The target was the flagellar motor switch phosphatase FliN from Eubacteriales, possibly a single domain of the protein.

Target sequence: MSEKFDRVLDIELKVSAILGRTQIALKDIFELSKGSLIELDTFEDQEVEITVNGRMIGYGQVVIVDDSFGVRITRILGEEELAKTLA

The site consisted largely of exposed strands and a short helix, and the starting design was an 88-residue minibinder.

Starting binder sequence: DNYIEIVDVEIGPIEEDDNGDPYIQLDMYFYYNGVYRDAVTYVYLPPEVKKDGGDPSLYDVDVTLEIPIDSSDEDEDEFYFDDYIILN

In this design, binder residues 2–6 paired with the target backbone from G35 to L40, residues 59–69 followed it from L26 back to V15, and residues 83–87 paired with it from I73 to F69. All structures and binding effects described here were computed, and none was measured. Each step made substitutions in the template, the best binder found up to that point.

Step 1 introduced D1S, N33D, D62E and T64P, and the variant was predicted to keep its affinity. S1 removed a negative charge near target E39, and D33 settled against target I64. In the long binder strand, E62 exchanged a hydrogen bond to target Q23 for contact with R21, while P64 gave up most of the threonine's packing against target I18 and R21. Gains and losses may have cancelled, and the template was retained.

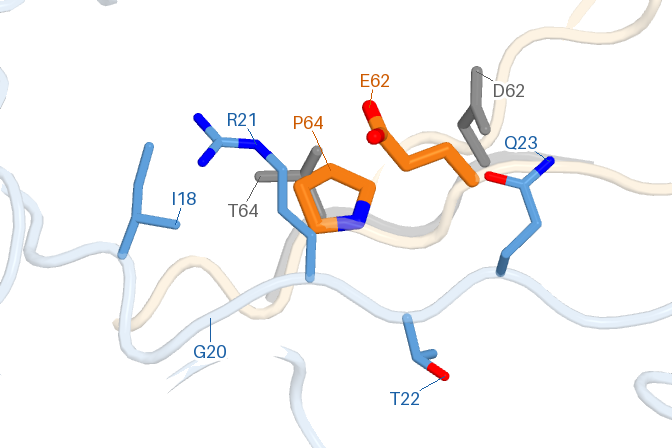
D62E and T64P near target I18 and G20–Q23, with old side chains in gray, new ones in orange and target residues in blue. In every panel, a dashed line is a polar contact in that particular model; the discussion ignores those that don't recur across predictions.

When N2W, Y3F, I69D and I85W were applied in step 2, modelled binding weakened. W2 lost the asparagine's hydrogen bond to the backbone of target L19, and F3 moved from target L37 to E39. D69 kept its backbone pairing but placed a charge beside the hydrophobic target V15, a plausible cost. W85 reached more of the target's nonpolar surface, including I50, without rescuing the set.

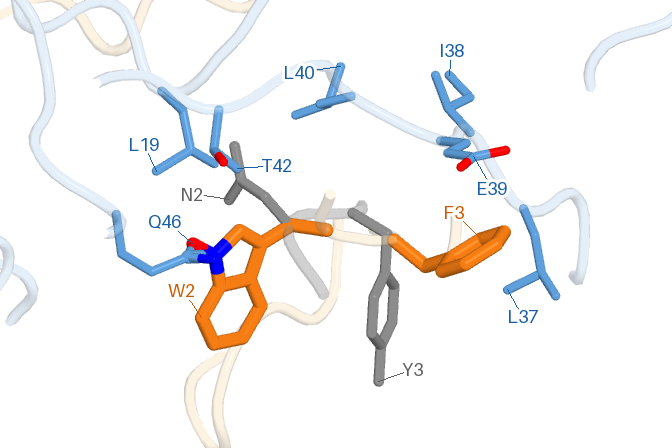
N2W and Y3F among target L19, L37–L40, T42 and Q46.

Step 3 tested V61Y with D62E, a pair predicted to be inconsequential. The long strand changed register: the backbone partner of binder residue 61 switched from target I24 to L26, and binder V63 took over the bond to I24. E62 lay against target I24 instead of bonding to Q23. One backbone pairing had apparently replaced another of similar worth.

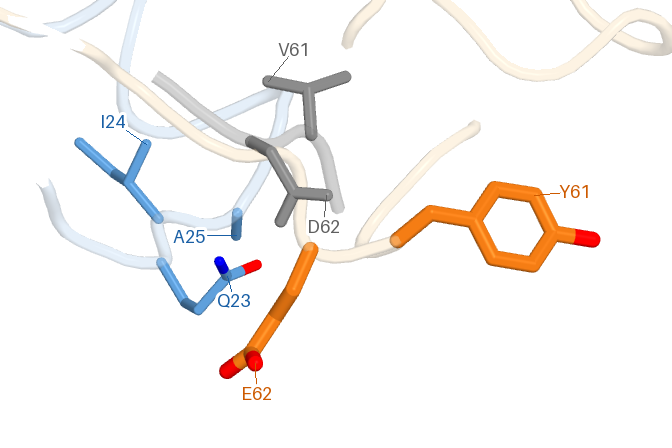
V61Y and D62E beside target Q23, I24 and A25, with the earlier binder superimposed on the new pose.

The N2L and I67G variant of step 4 was expected to show far weaker binding than the template. L2 contacted target L40 and T42 but could not form a side-chain hydrogen bond to L19. G67 still paired with target A17, yet left no side chain to cover L19. Glycine also favors strands poorly, so it may have both opened a gap and loosened the pairing, although its effect was not isolated.

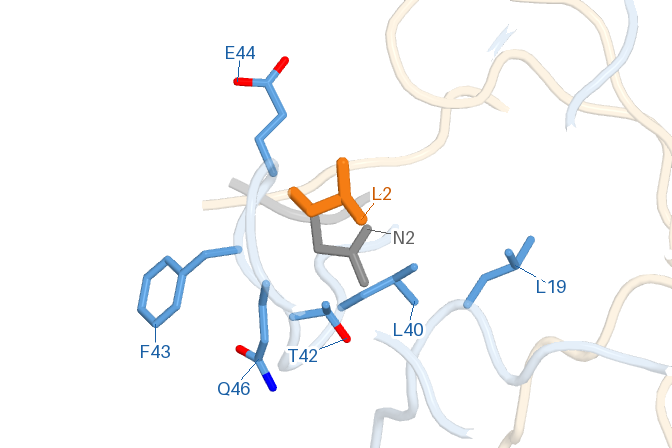
N2L surrounded by target L19, L40, T42–E44 and Q46.

In step 5, the mutant carrying V7A, M28W, Y32F and P56K was predicted to bind less avidly. The binder's P56 loop had rested on target L26, K27 and F30, whereas K56 made no lasting contact, and the pose shifted. W28 gained packing against target I38, F32 kept target L19 and F69 but lost V62, and A7 remained peripheral. Replacing a rigid nonpolar ring with a flexible charge may have unseated the loop from the target helix.

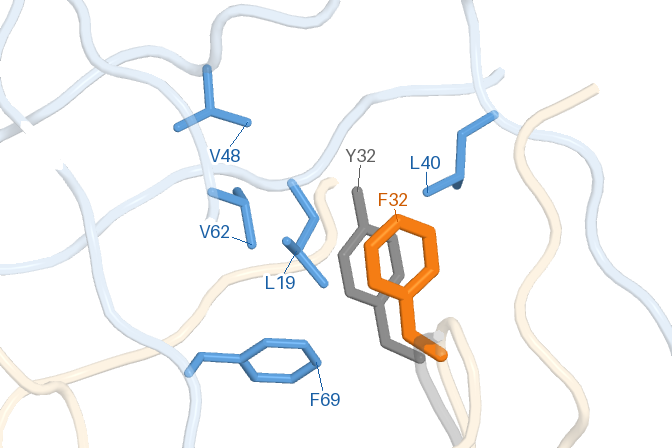
Y32F with target L19, L40, V48, V62 and F69.

With D1S, D83T, I85L and L87A in step 6, the binder gained predicted affinity. S1 formed a hydrogen bond to target E39, where aspartate had set like charges together. The three C-terminal residues lost their pairing with target F69, V71 and I73, while binder N2 gained a backbone bond to target T42, and binder I24 and L45 met target F30. Releasing the terminal strand may have let the rest seat better. D1S had brought no net gain in step 1, so no single substitution could be credited. All four were carried into the new template.

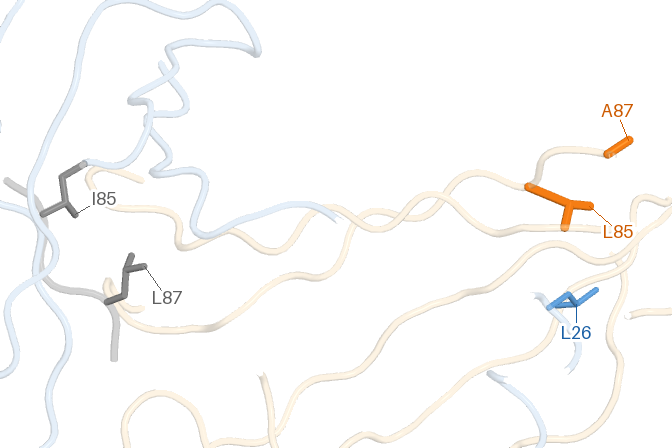
L87A and I85L with target L26, the earlier binder being overlaid on the new pose.

When step 7 applied I4L, V7E, Y32M and D70I, the computed interaction weakened. E7 formed a salt bridge with target K34, and L4 and M32 both reached target L40. However, I70 only grazed target V15, which the aspartate had contacted, and the pose shifted, separating binder I24 and L45 from target F30. The exposed ion pair probably could not offset the disturbed packing.

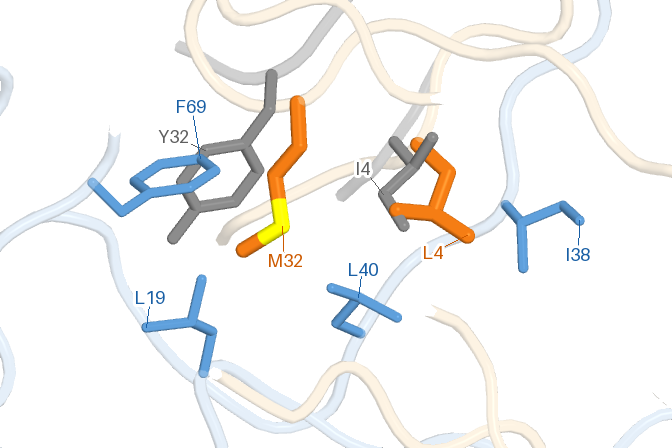
I4L and Y32M near target L19, I38, L40 and F69.

Step 8 paired L65I with I69L and was detrimental in the prediction. Both residues kept their backbone bonds. I65 added contact with target L40, and L69 exchanged target I50 for A17, while binder V61 lost target I29. These small changes did not clearly explain the result, though isoleucine's branch close to the backbone may have fitted position 65 less well.

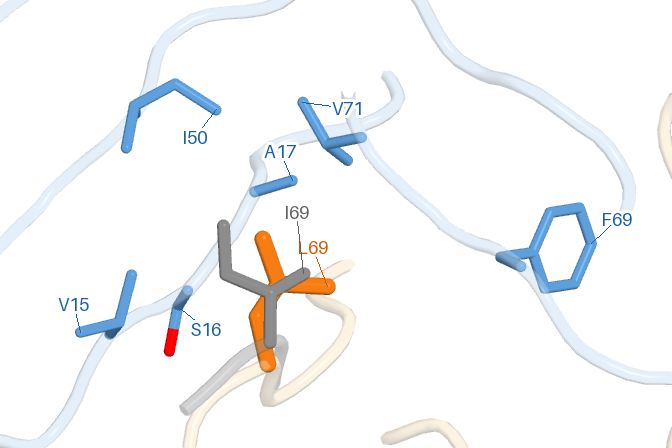
I69L among target V15–A17, I50, F69 and V71.

For N2K, D62E, V63P and F79W in step 9, the model gave weaker binding than for the template. K2 lost the hydrogen bonds to target T42, E62 lost the one to Q23, and W79 left target L19 and F69 for V15. P63 paired with target I24 instead of T22, and the pose shifted. Proline lacks a backbone NH and may have disrupted the strand here, although a set containing proline at position 64 had been tolerated.

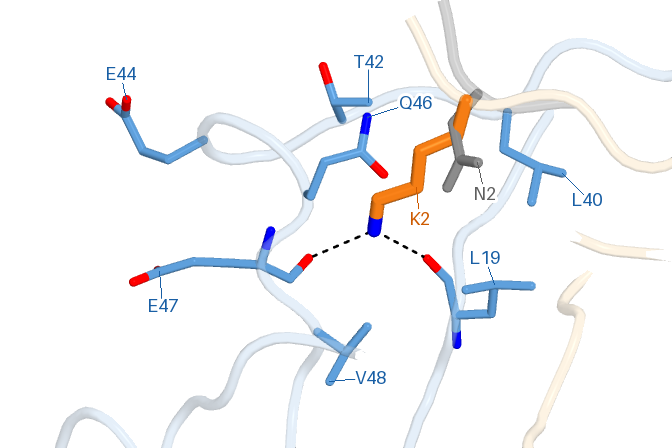
N2K with target L19, L40, T42, E44 and Q46–V48.

The step 10 mutant, Y59F with E66F, was expected to bind about as avidly as the template. F59 preserved both the backbone bond and the packing at target L26, suggesting that the tyrosine hydroxyl contributed little. F66 lost the hydrogen bond to target S16 but still covered I18, where a nonpolar ring may have compensated. Neither was adopted.

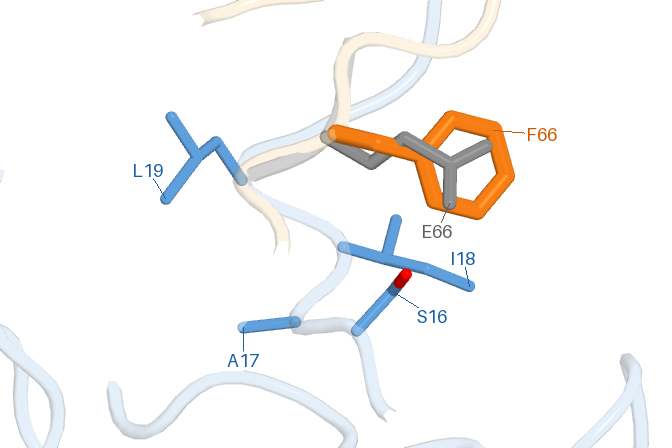
E66F beside target S16, A17, I18 and L19.

Step 11 combined E5A, V7L, Y32W and I86L, and the binder lost predicted affinity. A5 was too short to maintain the packing against target L37. W32 kept target L19 but traded F69 for V62, suggesting that the larger ring sat differently in this hydrophobic patch. Positions 7 and 86 had little contact before or after, and binder N2 lost its backbone bond to target T42.

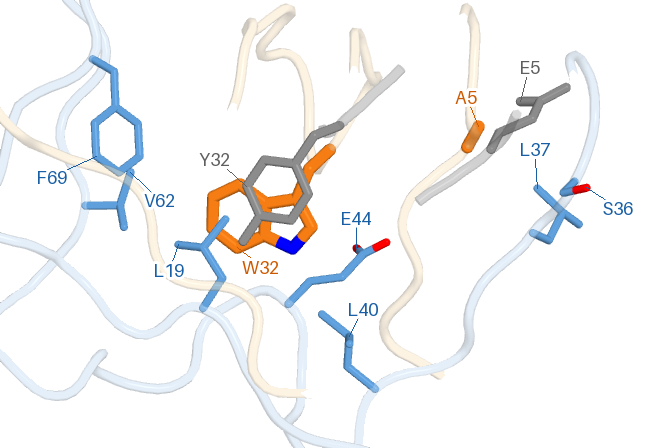
Y32W and E5A with target L19, S36, L37, L40, E44, V62 and F69.

Under V9M and L65T in step 12, predicted binding weakened. M9 contacted target L32 just as valine had. T65, by contrast, paired with target T22 instead of L19 and G20, and no longer packed against L19. The smaller, more polar side chain may have failed to hold the strand in register. Binder L45 and P46 also lost their contacts with the target helix.

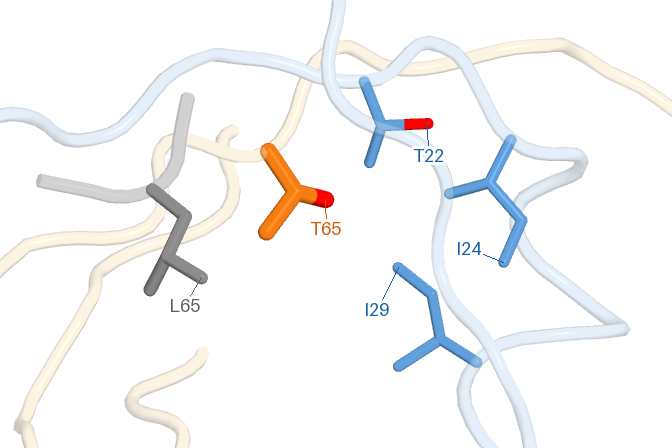
L65T near target T22, I24 and I29, with the earlier binder superimposed on the new pose.

Step 13 brought Y32F together with E66R, which the prediction found beneficial. F32 retained target L19 and F69 and added L40, consistent with a hydrophobic patch that had no need of a hydroxyl. R66 kept the hydrogen bond to target S16 and the packing against I18, but approached the like-charged K14, so the contacts showed no obvious advantage for it. Y32F had also belonged to the weaker set of step 5, and its own share remained uncertain. Both substitutions joined the template.

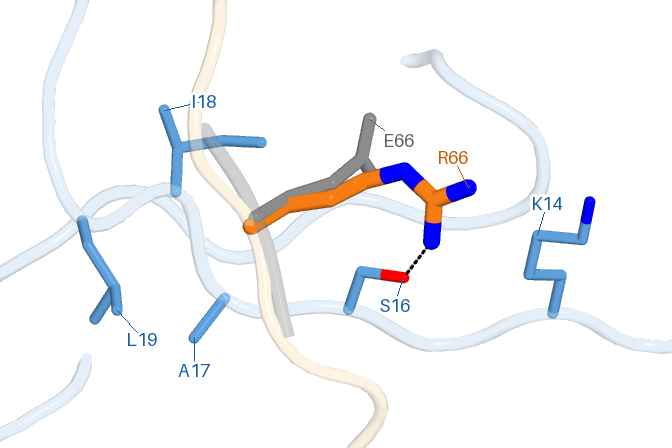
E66R alongside target K14 and S16–L19.

The step 14 variant, with R37L, P56L, I69L and D77L, was predicted to bind more weakly than this template. Binder R37 and D77 had formed hydrogen bonds to the backbone of target D67 and F69, respectively. Leucine could make neither, and both positions largely disengaged. L56 added target F30, and L69 again traded target I50 for A17. The missing polar contacts, along with bonds lost by binder N2, offered a likely explanation.

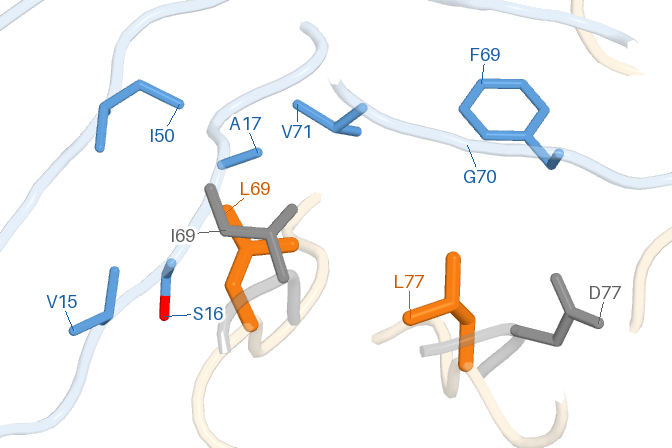
I69L and D77L with target V15–A17, I50 and F69–V71.

In step 15, the D60N and I69L mutant was expected to bind as the template did. N60 added a hydrogen bond to target Q23, and L69 kept all of the isoleucine's partners, including target I50, while reaching A17. Leucine thus seemed acceptable at position 69, which pointed toward the accompanying substitutions in steps 8 and 14. The template was unchanged.

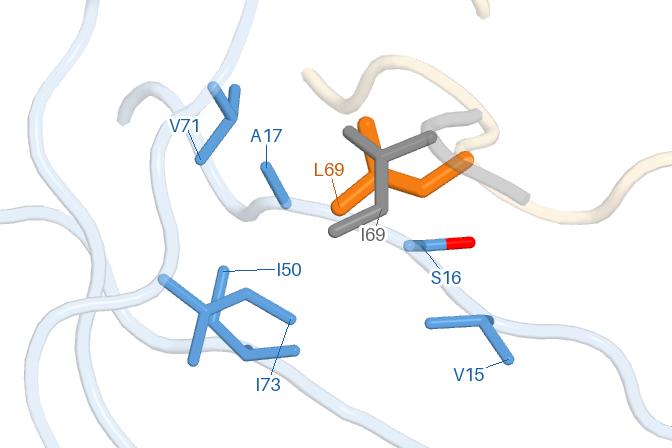
I69L among target V15–A17, I50, V71 and I73.

With R37Y and L65F in step 16, the binder lost computed affinity. Y37 lay against target L19 and F69 but lacked the arginine's bond to the backbone of D67. F65 kept its pairing and extended to target I38, while binder N2 lost contacts with target L40, T42 and F43. Two added rings around target L19 may have crowded the patch and displaced the binder's N-terminus.

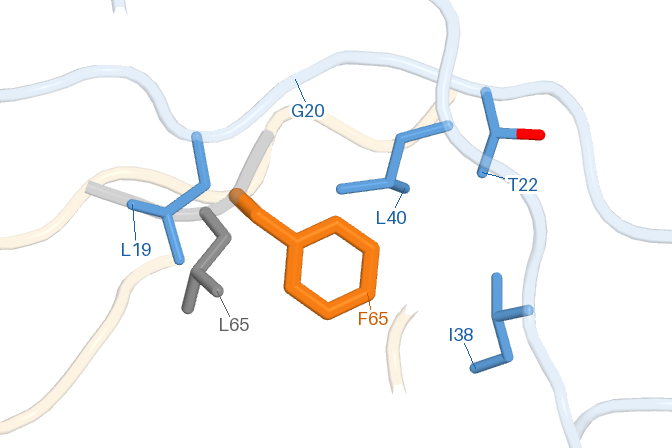
L65F with target L19, G20, T22, I38 and L40.

When N2R and I67Y were applied in step 17, predicted binding was essentially unchanged. R2 preserved the asparagine's hydrogen bonds to target T42, F43 and E44 and added one to Q46. Y67 still covered target L19, extended over F69–V71 and bonded to the backbone of F69, but binder R37 lost its bond to target D67. The added contacts brought no net benefit, and neither substitution was kept.

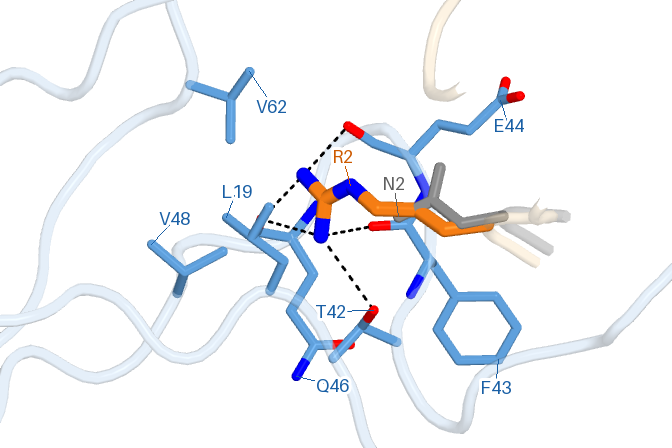
N2R with target L19, T42–E44, Q46, V48 and V62.

The best design overall was the template from step 13, carrying D1S, Y32F, E66R, D83T, I85L and L87A. It was predicted to bind far better than the starting design, and its interface was modelled with confidence.

Final binder sequence: SNYIEIVDVEIGPIEEDDNGDPYIQLDMYFYFNGVYRDAVTYVYLPPEVKKDGGDPSLYDVDVTLRIPIDSSDEDEDEFYFDTYLIAN

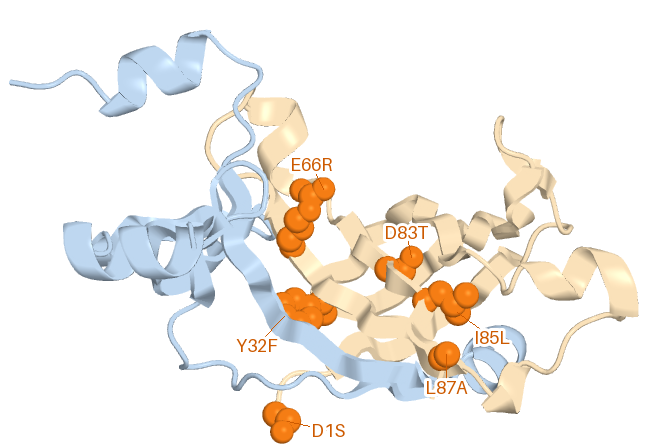
The final complex, with the target in pale blue, the binder in pale orange and side chains that differ from the start as orange spheres.

For this target, the predictions favored backbone pairing through binder residues 2–6 and 59–69, while pairing through the C-terminal strand appeared dispensable. Nonpolar side chains filled the space around target L19, L40 and F69: phenylalanine at binder positions 32 and 79, leucine at 65, and isoleucine or tyrosine at 67. Isoleucine or leucine at 69 suited target V15 and V71, and binder I24, L45, P56 and Y59 covered L26 and F30 on the target helix. Polar residues were favored at the margins, with serine at 1 beside target E39, asparagine or arginine at 2 bonding to target T42–E44, and R37 and D77 bonding to the target backbone. Position 66 accommodated varied side chains large enough to cover target I18.

Most substitutions were tested in groups, so the features to avoid were inferred. The predictions disfavored sets that placed glycine at 67, proline at 63, a charge at 56 or 69, or tryptophan or methionine at 32, as well as every set that replaced binder L65 or R37. Additional contacts generally did not help when the strand pairing, the hold on the target helix or the polar bonds at the margins were disturbed.